# A minibinder for a DUF4424 domain-containing protein

The target is a DUF4424 domain-containing protein from unclassified Limnohabitans.

Target sequence: MLCSLMVLLPTAQAFELQGEKTLVAETRDGQYTRIGRVEFTPAEKGQAKIRVHMDHAVMRDHFLSMREFKCLAAALEVTCHVPYPYANPATVSQDNWQWLDHHLLFLYKKPADFGAKLWNGIIFRWRMSPTGLEGLPQAVDLNLISAPPDKLDLPPYGQADSEPFAPDARWIRKLRIE

Starting binder: GMTLDELREAVVEAFRVGHYLRAMQLQQKFPDFSDAELDRMQRDVAAMGDPELADYVRLLIADFRRSQQ

Co-folded model of the target and the binder:
């Protein structure tokens, strides 16, 4: 990428909170897989509504019963998207990506393990990058949202509720929205 | 802990309101019950006359039993 192109192109200056973006998983084996898309619809005061769509040709069923969880299967780890189950604002801004974090929750498990342990949750923490948004995985306990929160417009996971993983601990080591 | 009747009531409620994280949490309690108890729960749910609910509970139990192989 040439420095002059980044200065002159809109994507090099700011991530636009408008339109449909590609959701890409970078996996531990160095592969990049499109796992879905994220729609941004402009709203008031520099905010945008988000909508996440998993690509069901890639993110597939794993459980017989709970089909809400669409999963990326690998030899040693299955990573499943956890749709946020409650009414929420689903809005983000250049200064606050918290609802994006909550719309892109995951869980992980070994392929043969019974069900999933809710303490094996993943939240991705988003920041601006030269190509758009970059999310790094952190550990969360999904039991925190196993009952409805008292305040539906307050994102339940703050910074104190997650811990970084080691760089190659998870099969999905990074997400990108571009 | 939770009795079998309490588990059944909680699973039925989780299904009816669509609370899939709660359902997964409840499923983690299935090892605390015998095969005969889980069979009884499945039959009791089936007798409620809701085929989708009956199928849901059958598949929750099947997921558990598949993992015990």

Nothing here is measured: every structure and every effect on binding is a computed prediction.

## The face of binder helix 2

Given Q25→R in helix 2 of the starting binder, our first reference, predicted binding drops. Q25 lies against target L118 and hydrogen-bonds to target N143 and S146. Arginine keeps L118 and S146 but loses N143, and binder Q28 loses its bond to target K117. A compact, neutral amide seems to suit these polar partners better than a long cation.

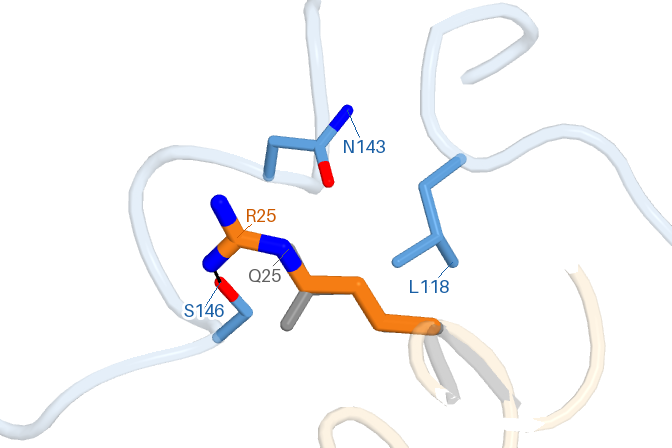
Q25→R beside target L118, N143 and S146, with the old side chain gray, the new one orange and target residues blue. These views use one predicted model apiece and draw its polar contacts as dashes; the text follows the consensus of the predictions, so the two can differ.

With M24→L and P31→E, both in helix 2, the modelled grip is looser than before. M24 reaches into a hydrophobic patch of target F63, M66, F69, L107, A116 and L118. The shorter leucine misses F63 and L107, while glutamate gives up proline's contact with target F114. Either loss could be responsible.

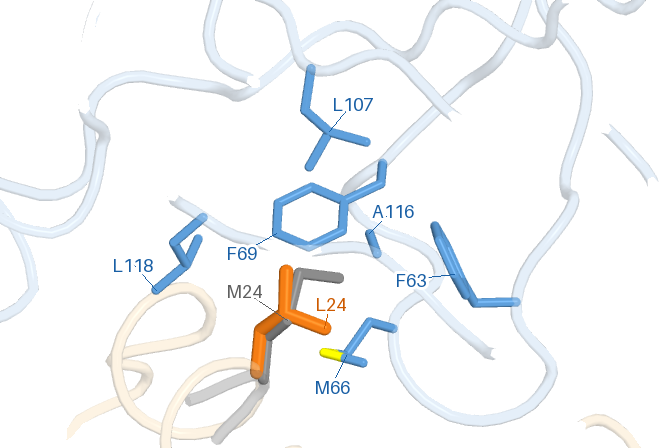
M24→L among target F63, M66, F69, L107, A116 and L118.

In the mutant combining Q25→W with R66→M in helix 4, predicted recognition of the target is much poorer. Tryptophan touches target L118 and S146 without glutamine's hydrogen bonds. Methionine stays against target L64 but loses arginine's bond to the backbone of target H62. Binder Q27 and P31 also leave target F114, so the disturbance extends beyond the edited sites.

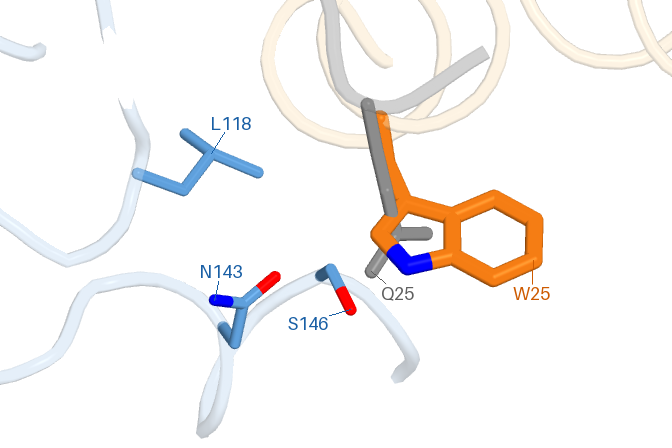
Q25→W beside target L118, N143 and S146.

For Y20→M in helix 2, computed binding is weaker. Tyrosine spans target E68, F69, P83 and P85 and hydrogen-bonds to the P83 backbone. Methionine retains only E68 and F69, suggesting that the broad ring, its hydroxyl or both matter here.

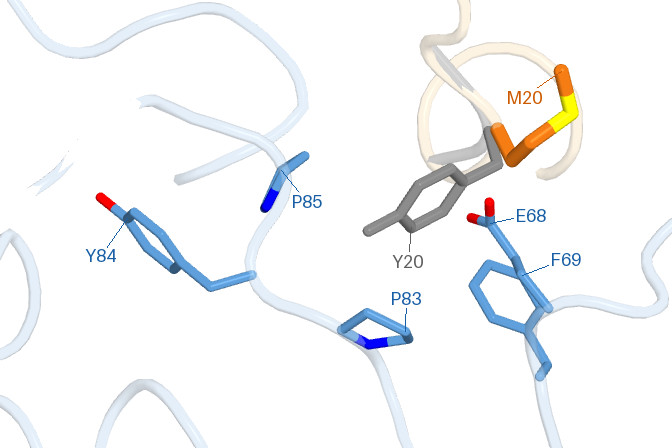
Y20→M beside target E68, F69, P83, Y84 and P85.

## Helix 4 and its partners in helix 2

Predicted binding falls when Y20→I is paired with D63→E in helix 4. Isoleucine loses target P85 and the hydrogen bond to target P83. Glutamate still touches target F63 and L64, but lacks aspartate's bonds to the backbone of target L64 and S65 and to the S65 side chain. The two effects cannot be separated.

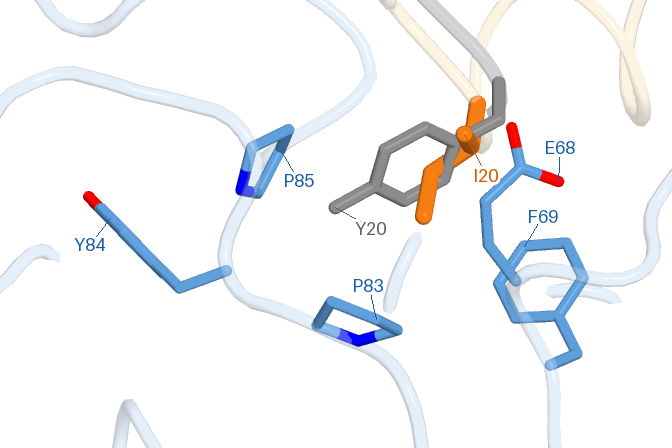
Y20→I beside target E68, F69, P83, Y84 and P85.

The Q25→Y, D63→T mutant's predicted grip is far looser than the reference's. Both edits replace hydrogen-bonding residues, but the binder's placement is too uncertain for new contacts to be read. As with tryptophan, a bulky ring at position 25 is a suspect, though again it comes with another edit.

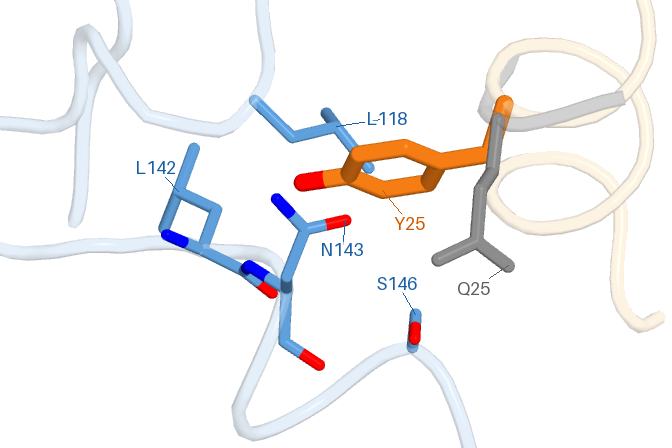
Q25→Y, with the mutant laid onto the reference's pose, near target L118, L142, N143 and S146.

With L59→I in helix 4, modelled recognition is poorer. Both isomers touch target L64 and S65, but binder L60 loses target M66 and binder P31 loses target F114. Isoleucine branches closer to the backbone, which may nudge the helix and its neighbors out of position.

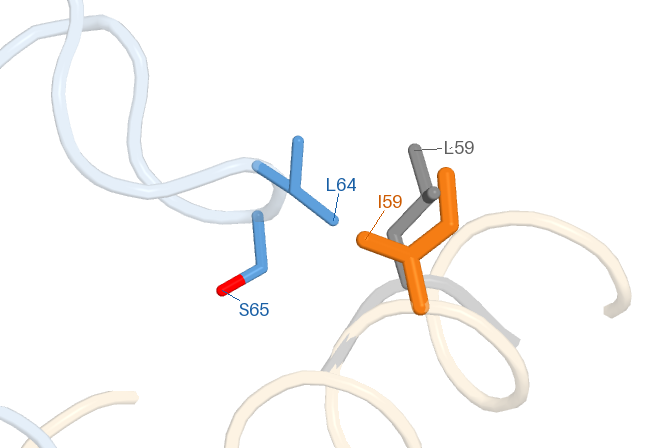
L59→I beside target L64 and S65.

Computed binding is tighter for Y56→R, also in helix 4. Tyrosine only grazes target S65 and M66, whereas arginine hydrogen-bonds to the S65 backbone and forms a salt bridge with target E68. A long cation plausibly suits this spot because it reaches both partners. Binder Y20 rearranges too, trading target P83 and P85 for contact with target M66 and a hydrogen bond to E68. This mutant becomes the reference, and R56 is carried forward.

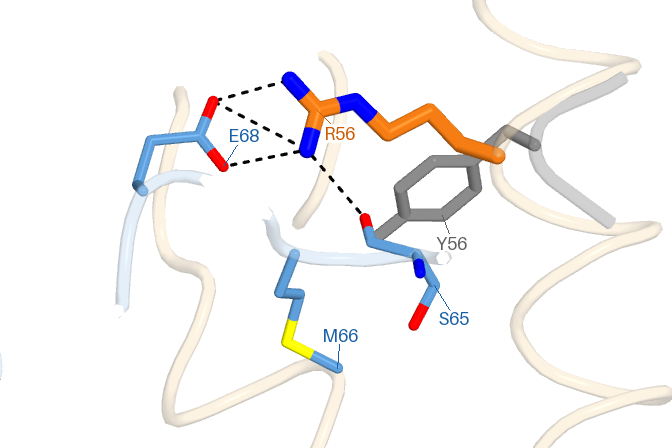
Y56→R beside target S65, M66 and E68.

Given R66→M alone, predicted binding stays about level, and the reference is unchanged. Here R66 rests against target F114, which methionine only brushes, so that contact appears dispensable. This points toward Q25→W as the cause of the earlier double mutant's large drop, although the background has since changed.

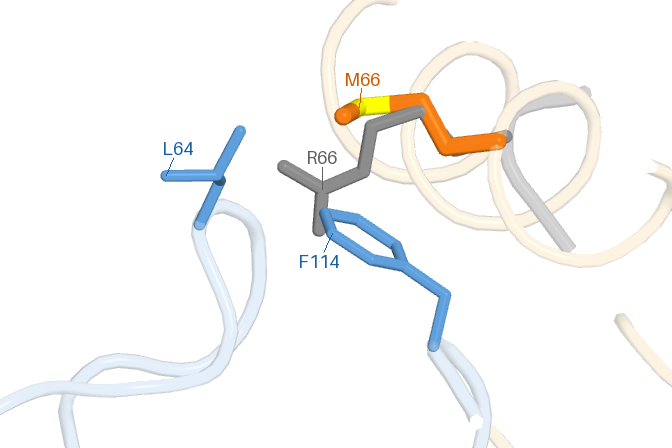
R66→M near target L64 and F114.

## The hydrophobic center and the binder's periphery

The L21→F mutant, edited in helix 2, has a far looser modelled grip. Leucine nestles among target F69, V82, L118, L142 and I145. Phenylalanine loses L118 and L142 and meets target P85 and S146 instead. Both side chains are hydrophobic, so shape is the likely problem: the rigid ring cannot sit where leucine does.

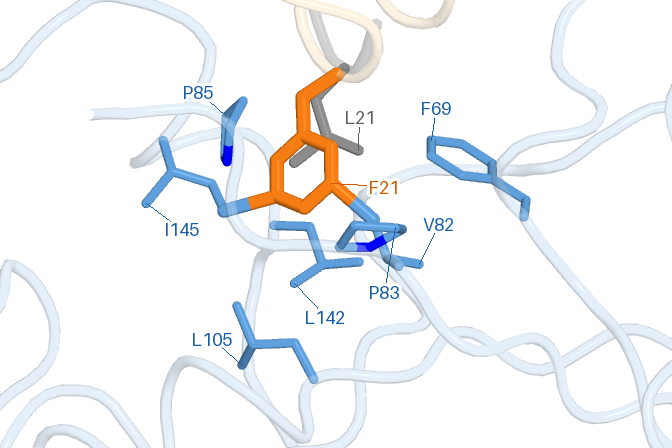
L21→F among target F69, V82, P83, P85, L105, L142 and I145.

In the mutant with A47→D in helix 3, predicted recognition is intact. Neither residue makes lasting contact with the target, which probably explains why the added charge matters little. The reference keeps A47.

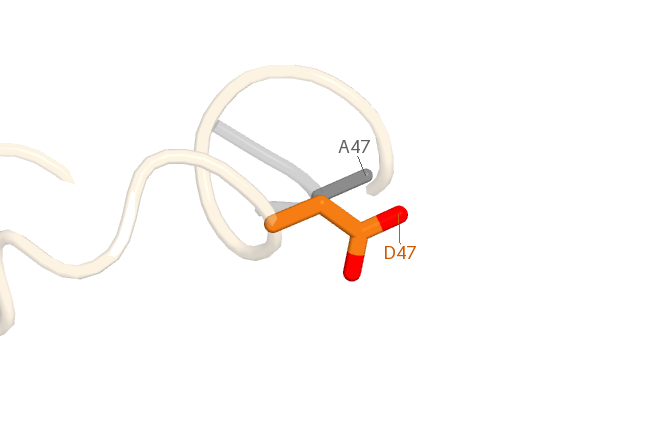
A47→D, with no target residue close enough to draw.

For H19→D, in the loop before helix 2, together with D63→S, computed binding is tighter. Aspartate keeps histidine's contacts with target P85 and Y86 and adds a hydrogen bond to Y86. Serine surrenders D63's bonds to target S65 and only skims S65 and target F114. Those bonds are evidently not essential, but neither edit can claim the gain alone. Both enter the new reference.

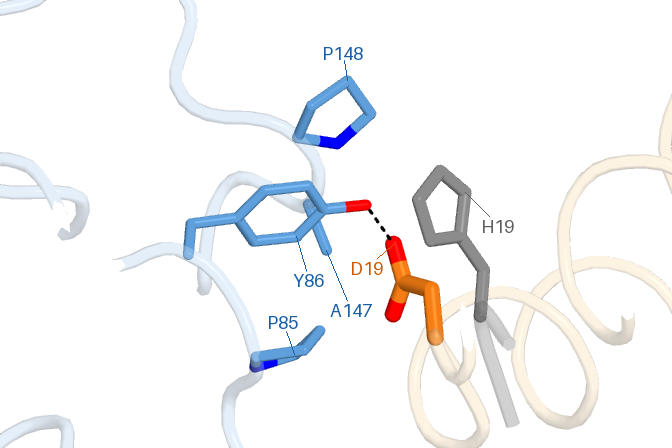
H19→D beside target P85, Y86, A147 and P148.

Predicted binding holds about steady given D55→E in helix 4. Neither acid engages the target consistently, and the charge is conserved. Binder R22 gains a hydrogen bond to the backbone of target A147, without evident benefit, and D55 stays.

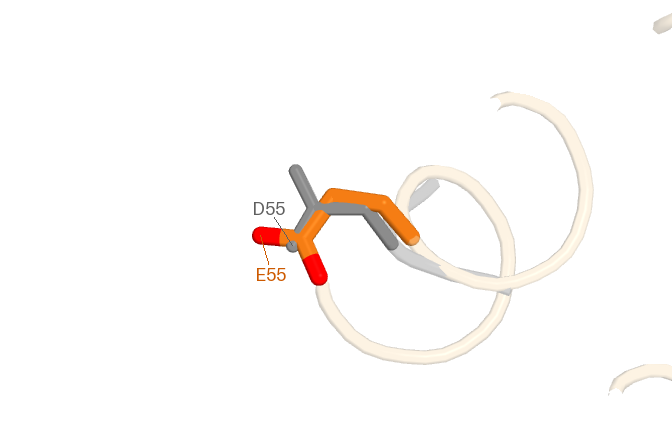
D55→E, with no target residue near enough to show.

## Helix 2 and the loop before it

The M24→F mutant's expected grip is about as tight as before. In this reference, methionine contacts target M66, F69 and L118; phenylalanine keeps these and adds target F63 and A116. The patch seems to have room for a ring, but extra contact brings no clear gain, so M24 remains.

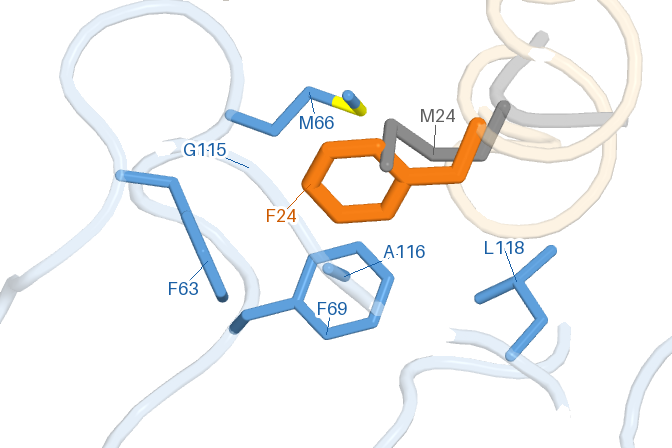
M24→F among target F63, M66, F69, G115, A116 and L118.

With M24→T and Q28→R, both in helix 2, modelled recognition is poorer. The small, polar threonine touches target A116 but loses target F69. Arginine exchanges glutamine's contact with target L118 and hydrogen bond to target N143 for contact with target W119. An underfilled hydrophobic patch or the lost bond could each explain the decline.

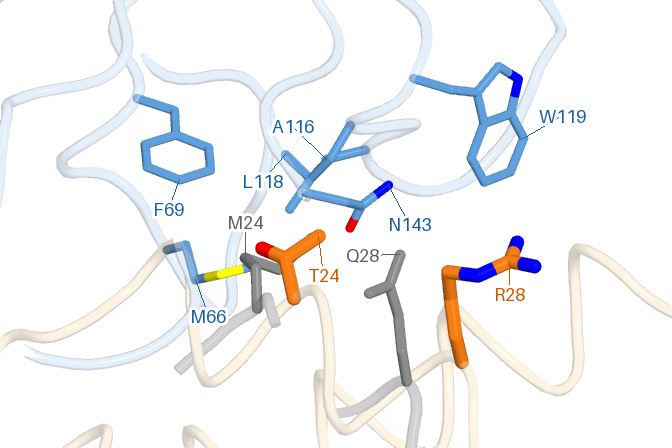
M24→T and Q28→R among target M66, F69, A116, L118, W119 and N143.

Computed binding is weaker for L21→M. Leucine here touches target V82, L118, I145 and A147, while methionine holds only V82. Since phenylalanine also fares worse, this site seems to select for leucine's compact, branched shape over hydrophobicity alone.

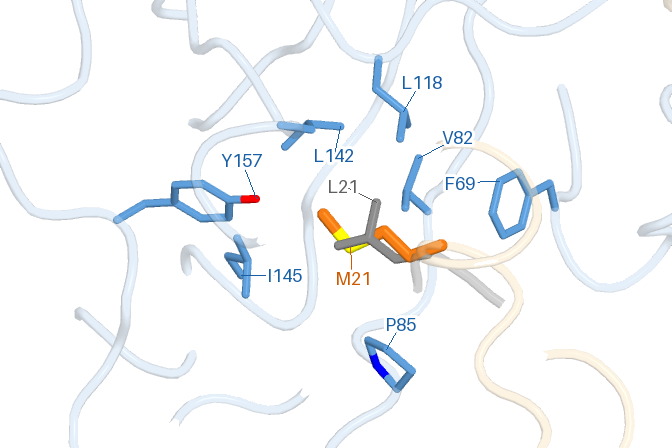
L21→M among target F69, V82, P85, L118, L142, I145 and Y157.

Given D19→L, predicted binding rises. Leucine stays against target P85 and Y86 without aspartate's hydrogen bond. Nearby, binder L21 gains target L142 and S146, and binder M24 gains target F63, while binder Q25 and Q28 lose some hydrogen bonds. A nonpolar side chain plausibly suits the proline and tyrosine rings and avoids the cost of stripping water from a charge. This mutant is now the reference.

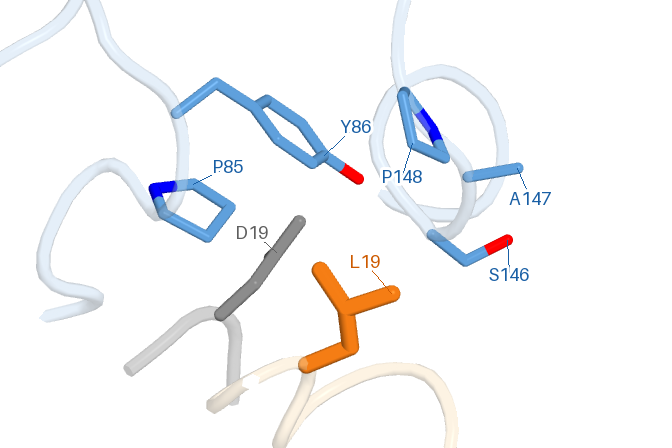
D19→L beside target P85, Y86, S146, A147 and P148.

The mutant carrying Y20→S and Q27→D, both in helix 2, has a far looser predicted grip. Serine preserves the hydrogen bond to target E68 but loses the ring's contacts with target M66 and F69. Aspartate loses glutamine's contact with target F114, and the binder shifts on the target. The loss of nonpolar contact is a likely cause, though the edits' shares are unknown.

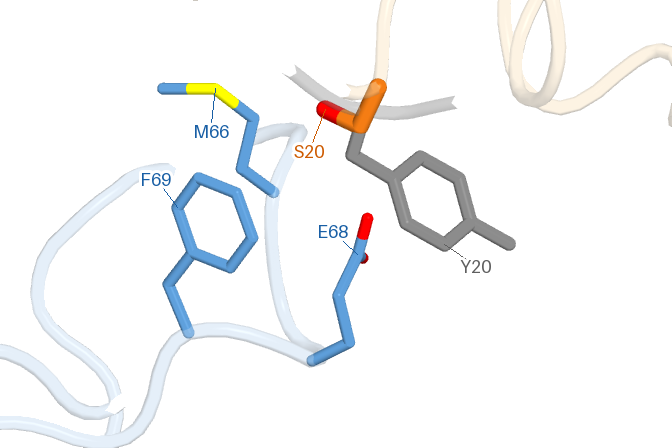
Y20→S beside target M66, E68 and F69.

## The interface as a whole

The best design overall is the D19→L mutant, which differs from the start by H19→L, Y56→R and D63→S. Its predicted binding is far better than the starting binder's, and its interface is modelled with confidence.

Final binder: GMTLDELREAVVEAFRVGLYLRAMQLQQKFPDFSDAELDRMQRDVAAMGDPELADRVRLLIASFRRSQQ

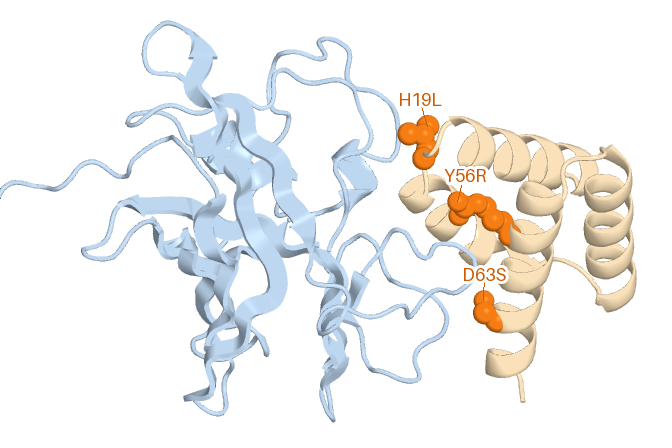
The final complex, with the target pale blue, the binder pale orange and side chains that differ from the start as orange spheres.

The predictions favor a closely fitted hydrophobic center on binder helix 2. Position 21 wants leucine against target F69, V82, L118, L142 and I145. Position 24 takes a large nonpolar side chain, methionine or phenylalanine, against target F63, M66, F69 and L118. Position 20 favors tyrosine, whose ring covers target M66 and F69 while its hydroxyl can bond to target E68. In the adjoining loop, leucine is preferred at 19, over target P85 and Y86.

Around this center, the predictions favor arginine at binder position 56 for target E68 and the S65 backbone, glutamine at 25 for target N143 and S146, and leucine at 59 against target L64 and S65. Serine serves at 63, though it is never tested alone. Positions 47, 55 and 66 tolerate the edits tried.

They argue against phenylalanine or methionine at binder position 21, methionine at 20, arginine at 25 and isoleucine at 59. On the less certain evidence of paired edits, also avoid aromatic rings at 25 and shorter side chains at 20 or 24.